Scientist: The target is a DUF2622 domain-containing protein from Pseudomonas: MANYMVRVEIFKADSEEYADLHKALEALGLKRTVQGDNGVLRMPPGTYYGASSLGTYELREKVKTIAAPFSYPADPSVFVSESSDWSGWLRLA

The starting nanobody, numbered sequentially along the chain, is: QVQLVESGGGLVQAGGSLRLSCAASGSTISSYLVGWYRQAPGKQRELVAAIRKSGRINYADSVKGRFTLSRDNAKNTVYLQMNSLKPEDTAVYYCNVLSRGLYWGQGTQVTVSS

Computed backbone of the complex, before any changes:
């Protein structure tokens, strides 16, 4: 089990479709928030954090599959990085 | 909860046609972005076509002009009409809704022979 930061860029999605994307990624354990010392904090747009038992390659493939229907004609951009530590200057969610 | 069942696959000769069905129950299909995906042995699952709630449709480049996606709200079903089939189209085909994550059914096998 490792922690990941995941950045997803999609094209031509509306606000409802972004909400559906967020919900689907949350089912993988990837949330738009992190737990800070003073509360739950909001990640920047298109940025997710969470734990997974998958490696970077496999997690990337699953995220790409979820995001693909929204991102046409261009494929979604997906970046996955394993995180051993994080620090942020973020607003409360 | 929406439930989806794929059907309509089979064996067909190259140049032939098939129509796949994605029948929904438990909810109205037009309330979802519905995607058709396919996976050939040893390959990654790829998006084939998607229909948005608005009715706007997107196709993968490899099937554009040959495949047509449509939605029949009265039958609560999304159809994938596949024409001019090629051996490269051989795969298991799945339909899915994004808002429910990666819940895959059994799919429907399409086999295109030379």

Colleague: All the structures and binding effects here are predicted, not measured.

Scientist: The first design is R52E/K53R/N58G/L102F. In the binder's CDR2, R52 and K53 form salt bridges to the target's E17 and E16/D20, and N58 rests on its Y72. In CDR3, L102 touches the target's T65 and I66. What happens?

Colleague: Predicted binding is reduced, and no reliable pose emerges. Putting glutamate beside the target's E17 probably turns attraction into repulsion, though any of the swaps could contribute.

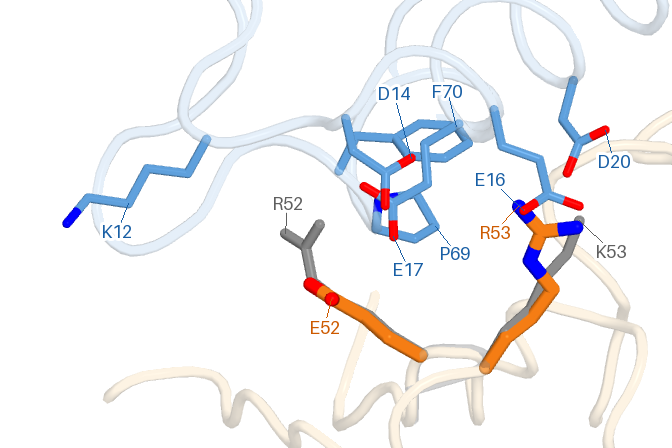
R52E and K53R overlaid on the earlier pose near E16, E17 and D20, with old side chains gray, new ones orange and target residues blue. Each close-up shows one of several predicted models, with close polar atoms joined by dashes; the text follows the consensus of the predictions, so the two can differ.

Scientist: Back on the starting sequence, what about L33T/K53R/N58I/R100D? L33, in CDR1, lies against the target's P69 and F70, K53 and N58 are as before, and R100 in CDR3 has no lasting contact.

Colleague: The modelled interface improves, making this the best design so far. T33 and R53 preserve their predecessors' contacts, D100 grazes the target's A27, and I58 reaches P69 as well as Y72. That added nonpolar contact may help, but no swap is isolated.

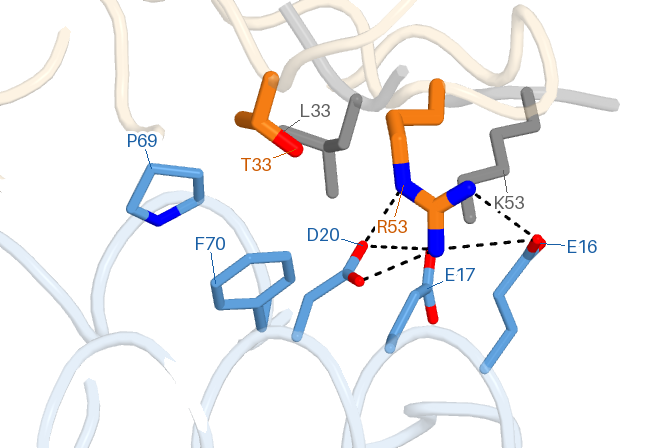
K53R and L33T with the target's E16, D20, P69 and F70.

Scientist: On that background comes S31D/L98Y/L102I. S31 makes no steady contact, L98 in CDR3 sits against the target's A24, I66 and F70, and L102 against T65 and I66.

Colleague: The modelled interaction gets much stronger, and all three swaps carry forward. Y98 keeps the leucine's contacts, adds P69 and hydrogen-bonds to the I66 backbone. I102 covers A24, A27 and I66, while D31 stays uninvolved. The binder's framework R45 also gains a backbone hydrogen bond to the target's T65. Tyrosine plausibly suits this patch because its ring covers nonpolar helix surfaces while its hydroxyl can reach the backbone.

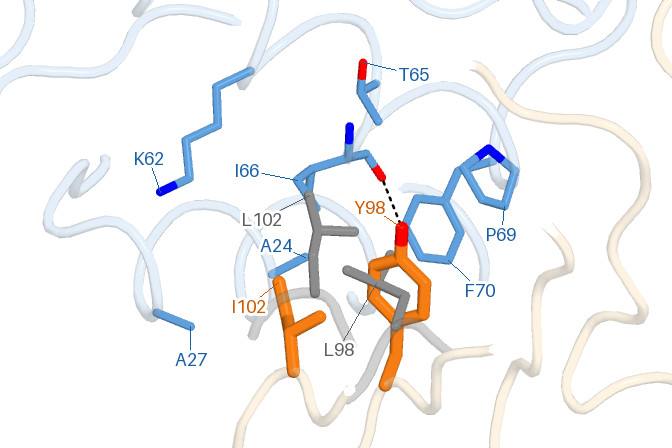
L98Y and L102I among the target's A24, A27, I66, P69 and F70.

Scientist: How does Y98R/S99T/I102K fare? Y98 and I102 hold that nonpolar patch, and S99 has a backbone hydrogen bond with the target's K23.

Colleague: Predicted binding is sharply reduced, with no dependable pose. Burying two positive charges against nonpolar residues is likely to be costly.

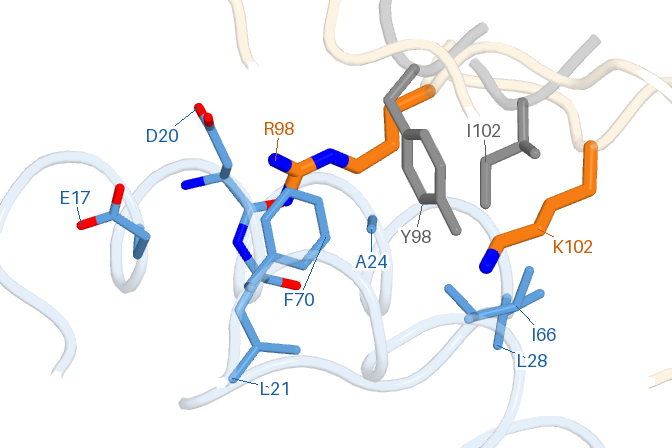
Y98R and I102K overlaid on the earlier pose near the target's A24, I66 and F70.

Scientist: Next is S54T/Y59N/Y98V/D100L. Besides Y98 on its patch, S54 brushes the target's E16, D100 brushes K23, and Y59 has no stable partner.

Colleague: The modelled interface deteriorates badly. V98 touches only I66, and both I102's contact with A24 and R45's hydrogen bond disappear. The other new residues make glancing contact at most. Valine seems too short to span the patch.

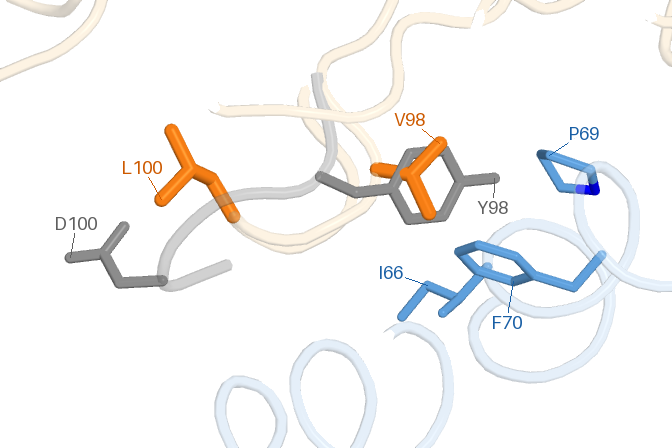
Y98V and D100L, with the old binder overlaid on the new pose, beside the target's I66, P69 and F70.

Scientist: And G101L alone? This CDR3 glycine just skims the target's A27.

Colleague: Predicted binding is essentially unchanged, so glycine stays. Leucine also only skims A27, suggesting that the extra bulk finds little to pack against.

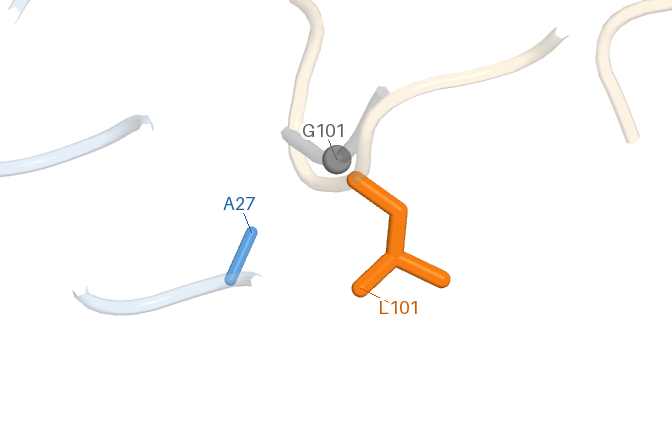
G101L beside the target's A27.

Scientist: What does Y98S/S99H/I102A do? Y98 and I102 share the target's A24 and I66, and S99 bonds to K23.

Colleague: Here the modelled interaction gets far weaker. S98 retains only F70, A102 has no steady contact, and H99 leans on K23 without the hydrogen bond. Shrinking both large side chains probably leaves the patch poorly covered.

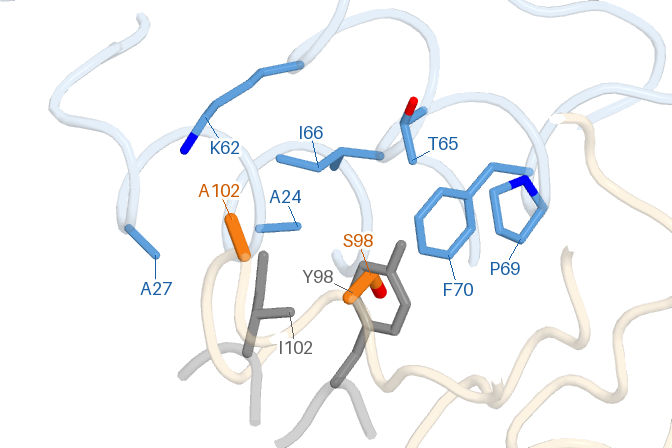
Y98S and I102A near the target's A24, A27, I66 and F70.

Scientist: Consider T33L/Y59F/Y98Q/S99V. T33 touches the target's F70, Y59 has no partner, Y98 spans the patch and S99 bonds to K23.

Colleague: Predicted binding is greatly reduced. L33 adds P69, while F59 and V99 only graze Y72 and K23. Q98 still touches I66 and bonds to its backbone, but loses A24, P69 and F70. That suggests the hydrogen bond is not enough without the ring's packing.

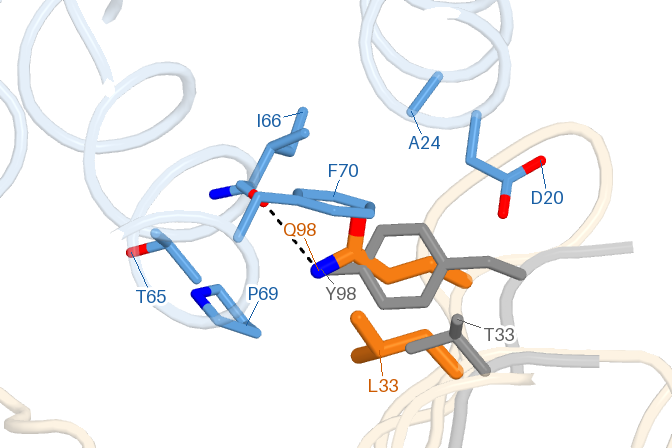
Y98Q and T33L with the target's A24, I66, P69 and F70.

Scientist: Then R53T/I58N/Y98L/D100L? R53 pairs with the target's E16 and D20, I58 rests on Y72, Y98 covers the patch and D100 brushes K23.

Colleague: The modelled interface deteriorates severely, leaving no trustworthy pose. Threonine cannot form salt bridges and leucine lacks tyrosine's ring and hydroxyl, so two anchors may be weakened together.

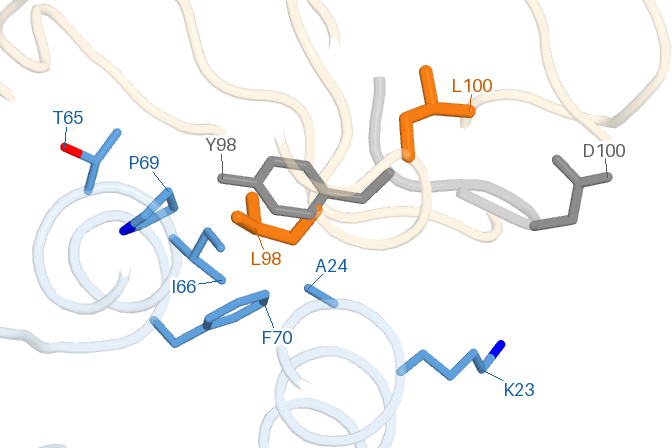
Y98L and D100L near the target's K23, A24, I66 and F70.

Scientist: What about Y32N/R56I/Y98N/I102L? Y32 in CDR1 has no steady contact, R56 in CDR2 grazes the target's K12 and Y72, and Y98 and I102 occupy the patch.

Colleague: The modelled interaction gets weaker. N98 keeps A24 and bonds to the D20 backbone, but gives up I66, P69 and F70. L102 holds the isoleucine's contacts and adds L28, N32 brushes K23, and I56 has no partner. The lost ring is the likeliest cause, though the contacts don't establish why this drop is milder than with other replacements of Y98.

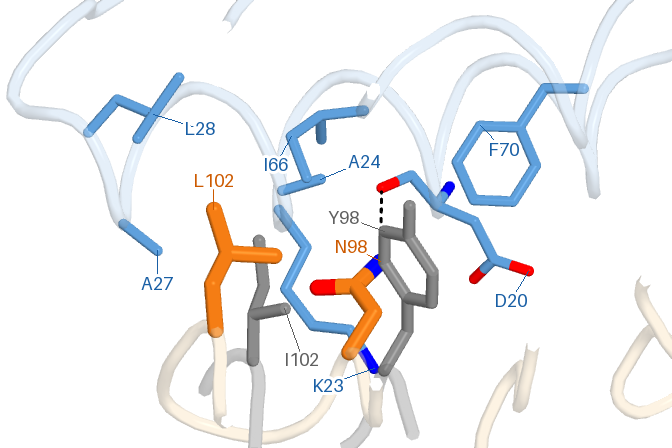
Y98N and I102L among the target's D20, A24, L28 and I66.

Scientist: Now R56N/Y59P/S99N/G101P. R56 skims the target's K12 and Y72, Y59 has no partner, S99 bonds to K23 and G101 skims A27.

Colleague: Predicted binding is heavily reduced, and the pose is uncertain. The old contacts are too sparse to explain that. Proline restricts the backbone and cannot donate a hydrogen bond, so the two prolines may distort the binder.

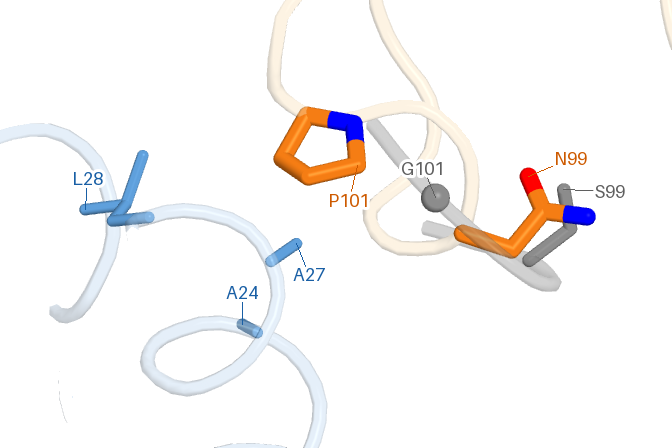
G101P and S99N overlaid on the earlier pose near the target's A24, A27 and L28.

Scientist: How about T33V/R56I/Y98L? T33 meets the target's F70, R56 brushes K12 and Y72, and Y98 spans the patch.

Colleague: The modelled interface deteriorates markedly. V33 adds P69 and I56 grazes E17, but L98 holds just I66 and F70, with no hydrogen bond. R45's bond and I102's contact with A24 go too, hinting that tyrosine helps seat the surrounding interface.

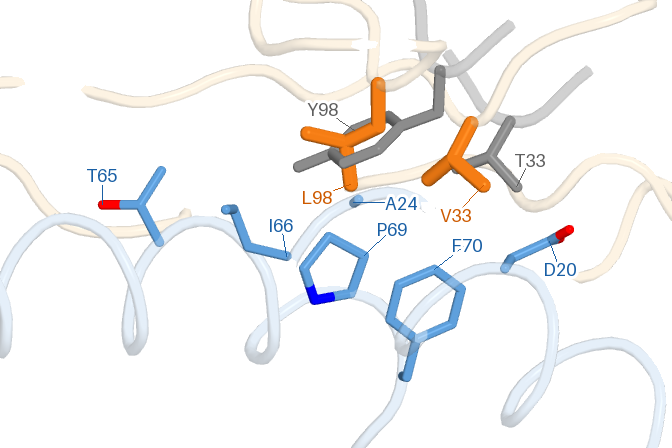
Y98L and T33V beside the target's A24, I66, P69 and F70.

Scientist: Take T33S/R52A/R53Y/I102F. T33 touches the target's F70, and I102 its A24, A27 and I66. R52 pairs with E17, touches F70 and bonds to the P69 backbone, while R53 pairs with E16 and D20.

Colleague: The modelled interaction gets much weaker, without a credible pose. Y98 is still present, but apparently cannot compensate for these swaps, which remove both positive charges facing the acidic helix.

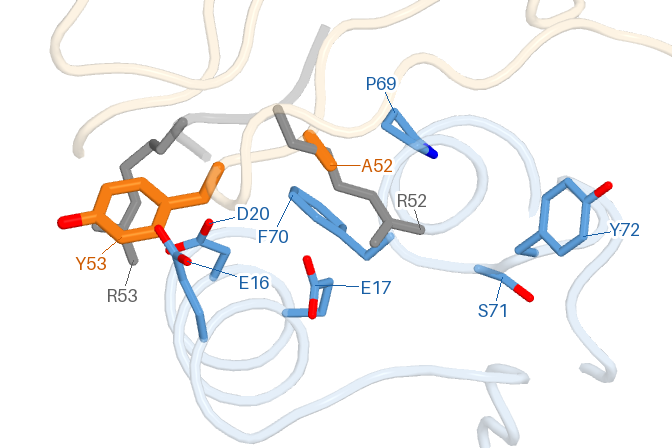
R52A and R53Y overlaid on the earlier pose near the target's E16, E17 and D20.

Scientist: And T33I/R52V/I58Y/Y98T? The old residues hold the target's F70, E17, Y72 and nonpolar patch, respectively.

Colleague: Predicted binding is strongly reduced, and again the pose is unreliable. Short, branched side chains at 52 and 98 presumably replace neither the salt bridge nor the ring's coverage.

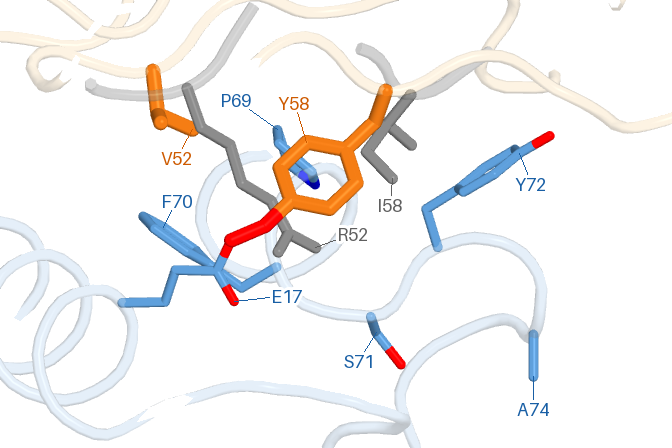
R52V and I58Y near the target's E17, P69, F70 and Y72.

Scientist: What comes of T33R/V34M/Y98L/I102L? T33 touches the target's F70, its neighbor V34 has no steady contact, and Y98 and I102 cover the patch.

Colleague: The modelled interface deteriorates drastically, with no convincing pose. A long, charged arginine may fit poorly beside F70, though losing tyrosine could account for much of the drop.

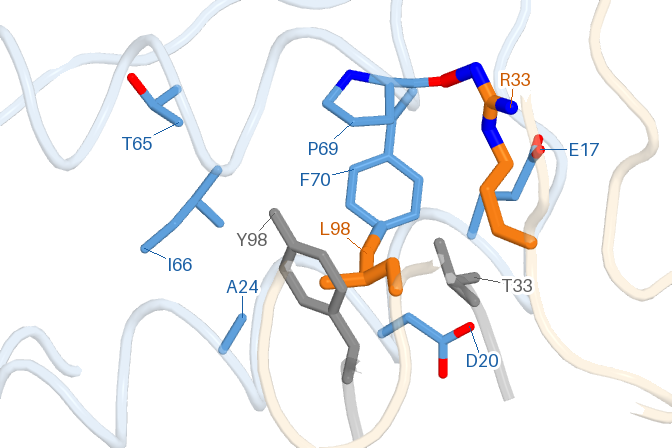
Y98L and T33R with the target's A24, I66, P69 and F70.

Scientist: What about Y32N by itself, where the tyrosine has no steady target contact?

Colleague: Predicted binding is about the same, and Y32 stays. N32 has no partner either, although the binder's I58 picks up the target's P69. So this swap probably contributed little to the earlier drop with Y32N/R56I/Y98N/I102L.

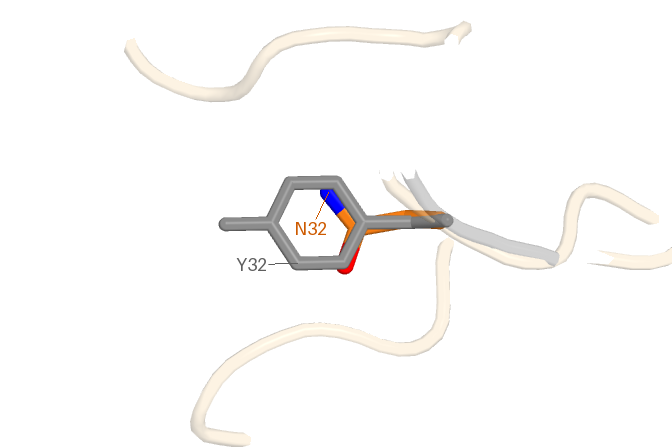
Y32N, with no target residue near enough to draw.

Scientist: And R56T alone? The arginine grazes the target's K12 and Y72.

Colleague: The modelled interface improves, and the swap is kept. T56 makes no steady contact, but the binder's R53 now packs against D20, its I58 against P69 and its K64 against Y72. Removing a positive charge near the target's K12 may relieve repulsion. Isoleucine and asparagine remove it too, but came with other swaps that could mask a benefit.

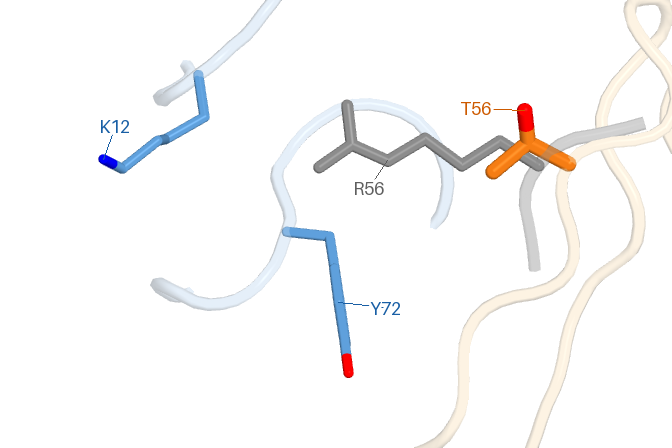
R56T near the target's K12 and Y72.

Scientist: Which design is best overall?

Colleague: That one, whose predicted binding is greatly improved over the start, with a confidently modelled interface. It carries S31D/L33T/K53R/R56T/N58I/L98Y/R100D/L102I: QVQLVESGGGLVQAGGSLRLSCAASGSTISDYTVGWYRQAPGKQRELVAAIRRSGTIIYADSVKGRFTLSRDNAKNTVYLQMNSLKPEDTAVYYCNVYSDGIYWGQGTQVTVSS

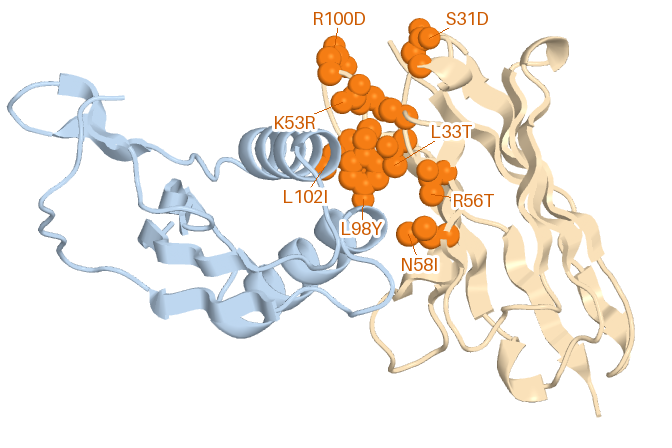
The final complex, with the target pale blue, the binder pale orange and side chains that differ from the start as orange spheres.

Scientist: So what does this target want from a binder?

Colleague: The predictions favor tyrosine at binder position 98, covering the target's A24, I66, P69 and F70 and bonding to the I66 backbone, with a branched nonpolar side chain beside it at 102. They favor positive residues at 52 and 53 facing E16, E17 and D20, isoleucine at 58 against P69 and Y72, and a small neutral residue at 56. The binder's framework completes the interface, with Y37, R45 and W104 on the target's T65, Q44 on Y57 and E61, and L47 on A68 and P69.

The predictions disfavor replacing Y98, putting charges on the nonpolar patch, removing the CDR2 salt bridges and introducing prolines at 59 and 101. Those lessons are inferences from combined swaps, since only R56T shows a benefit on its own.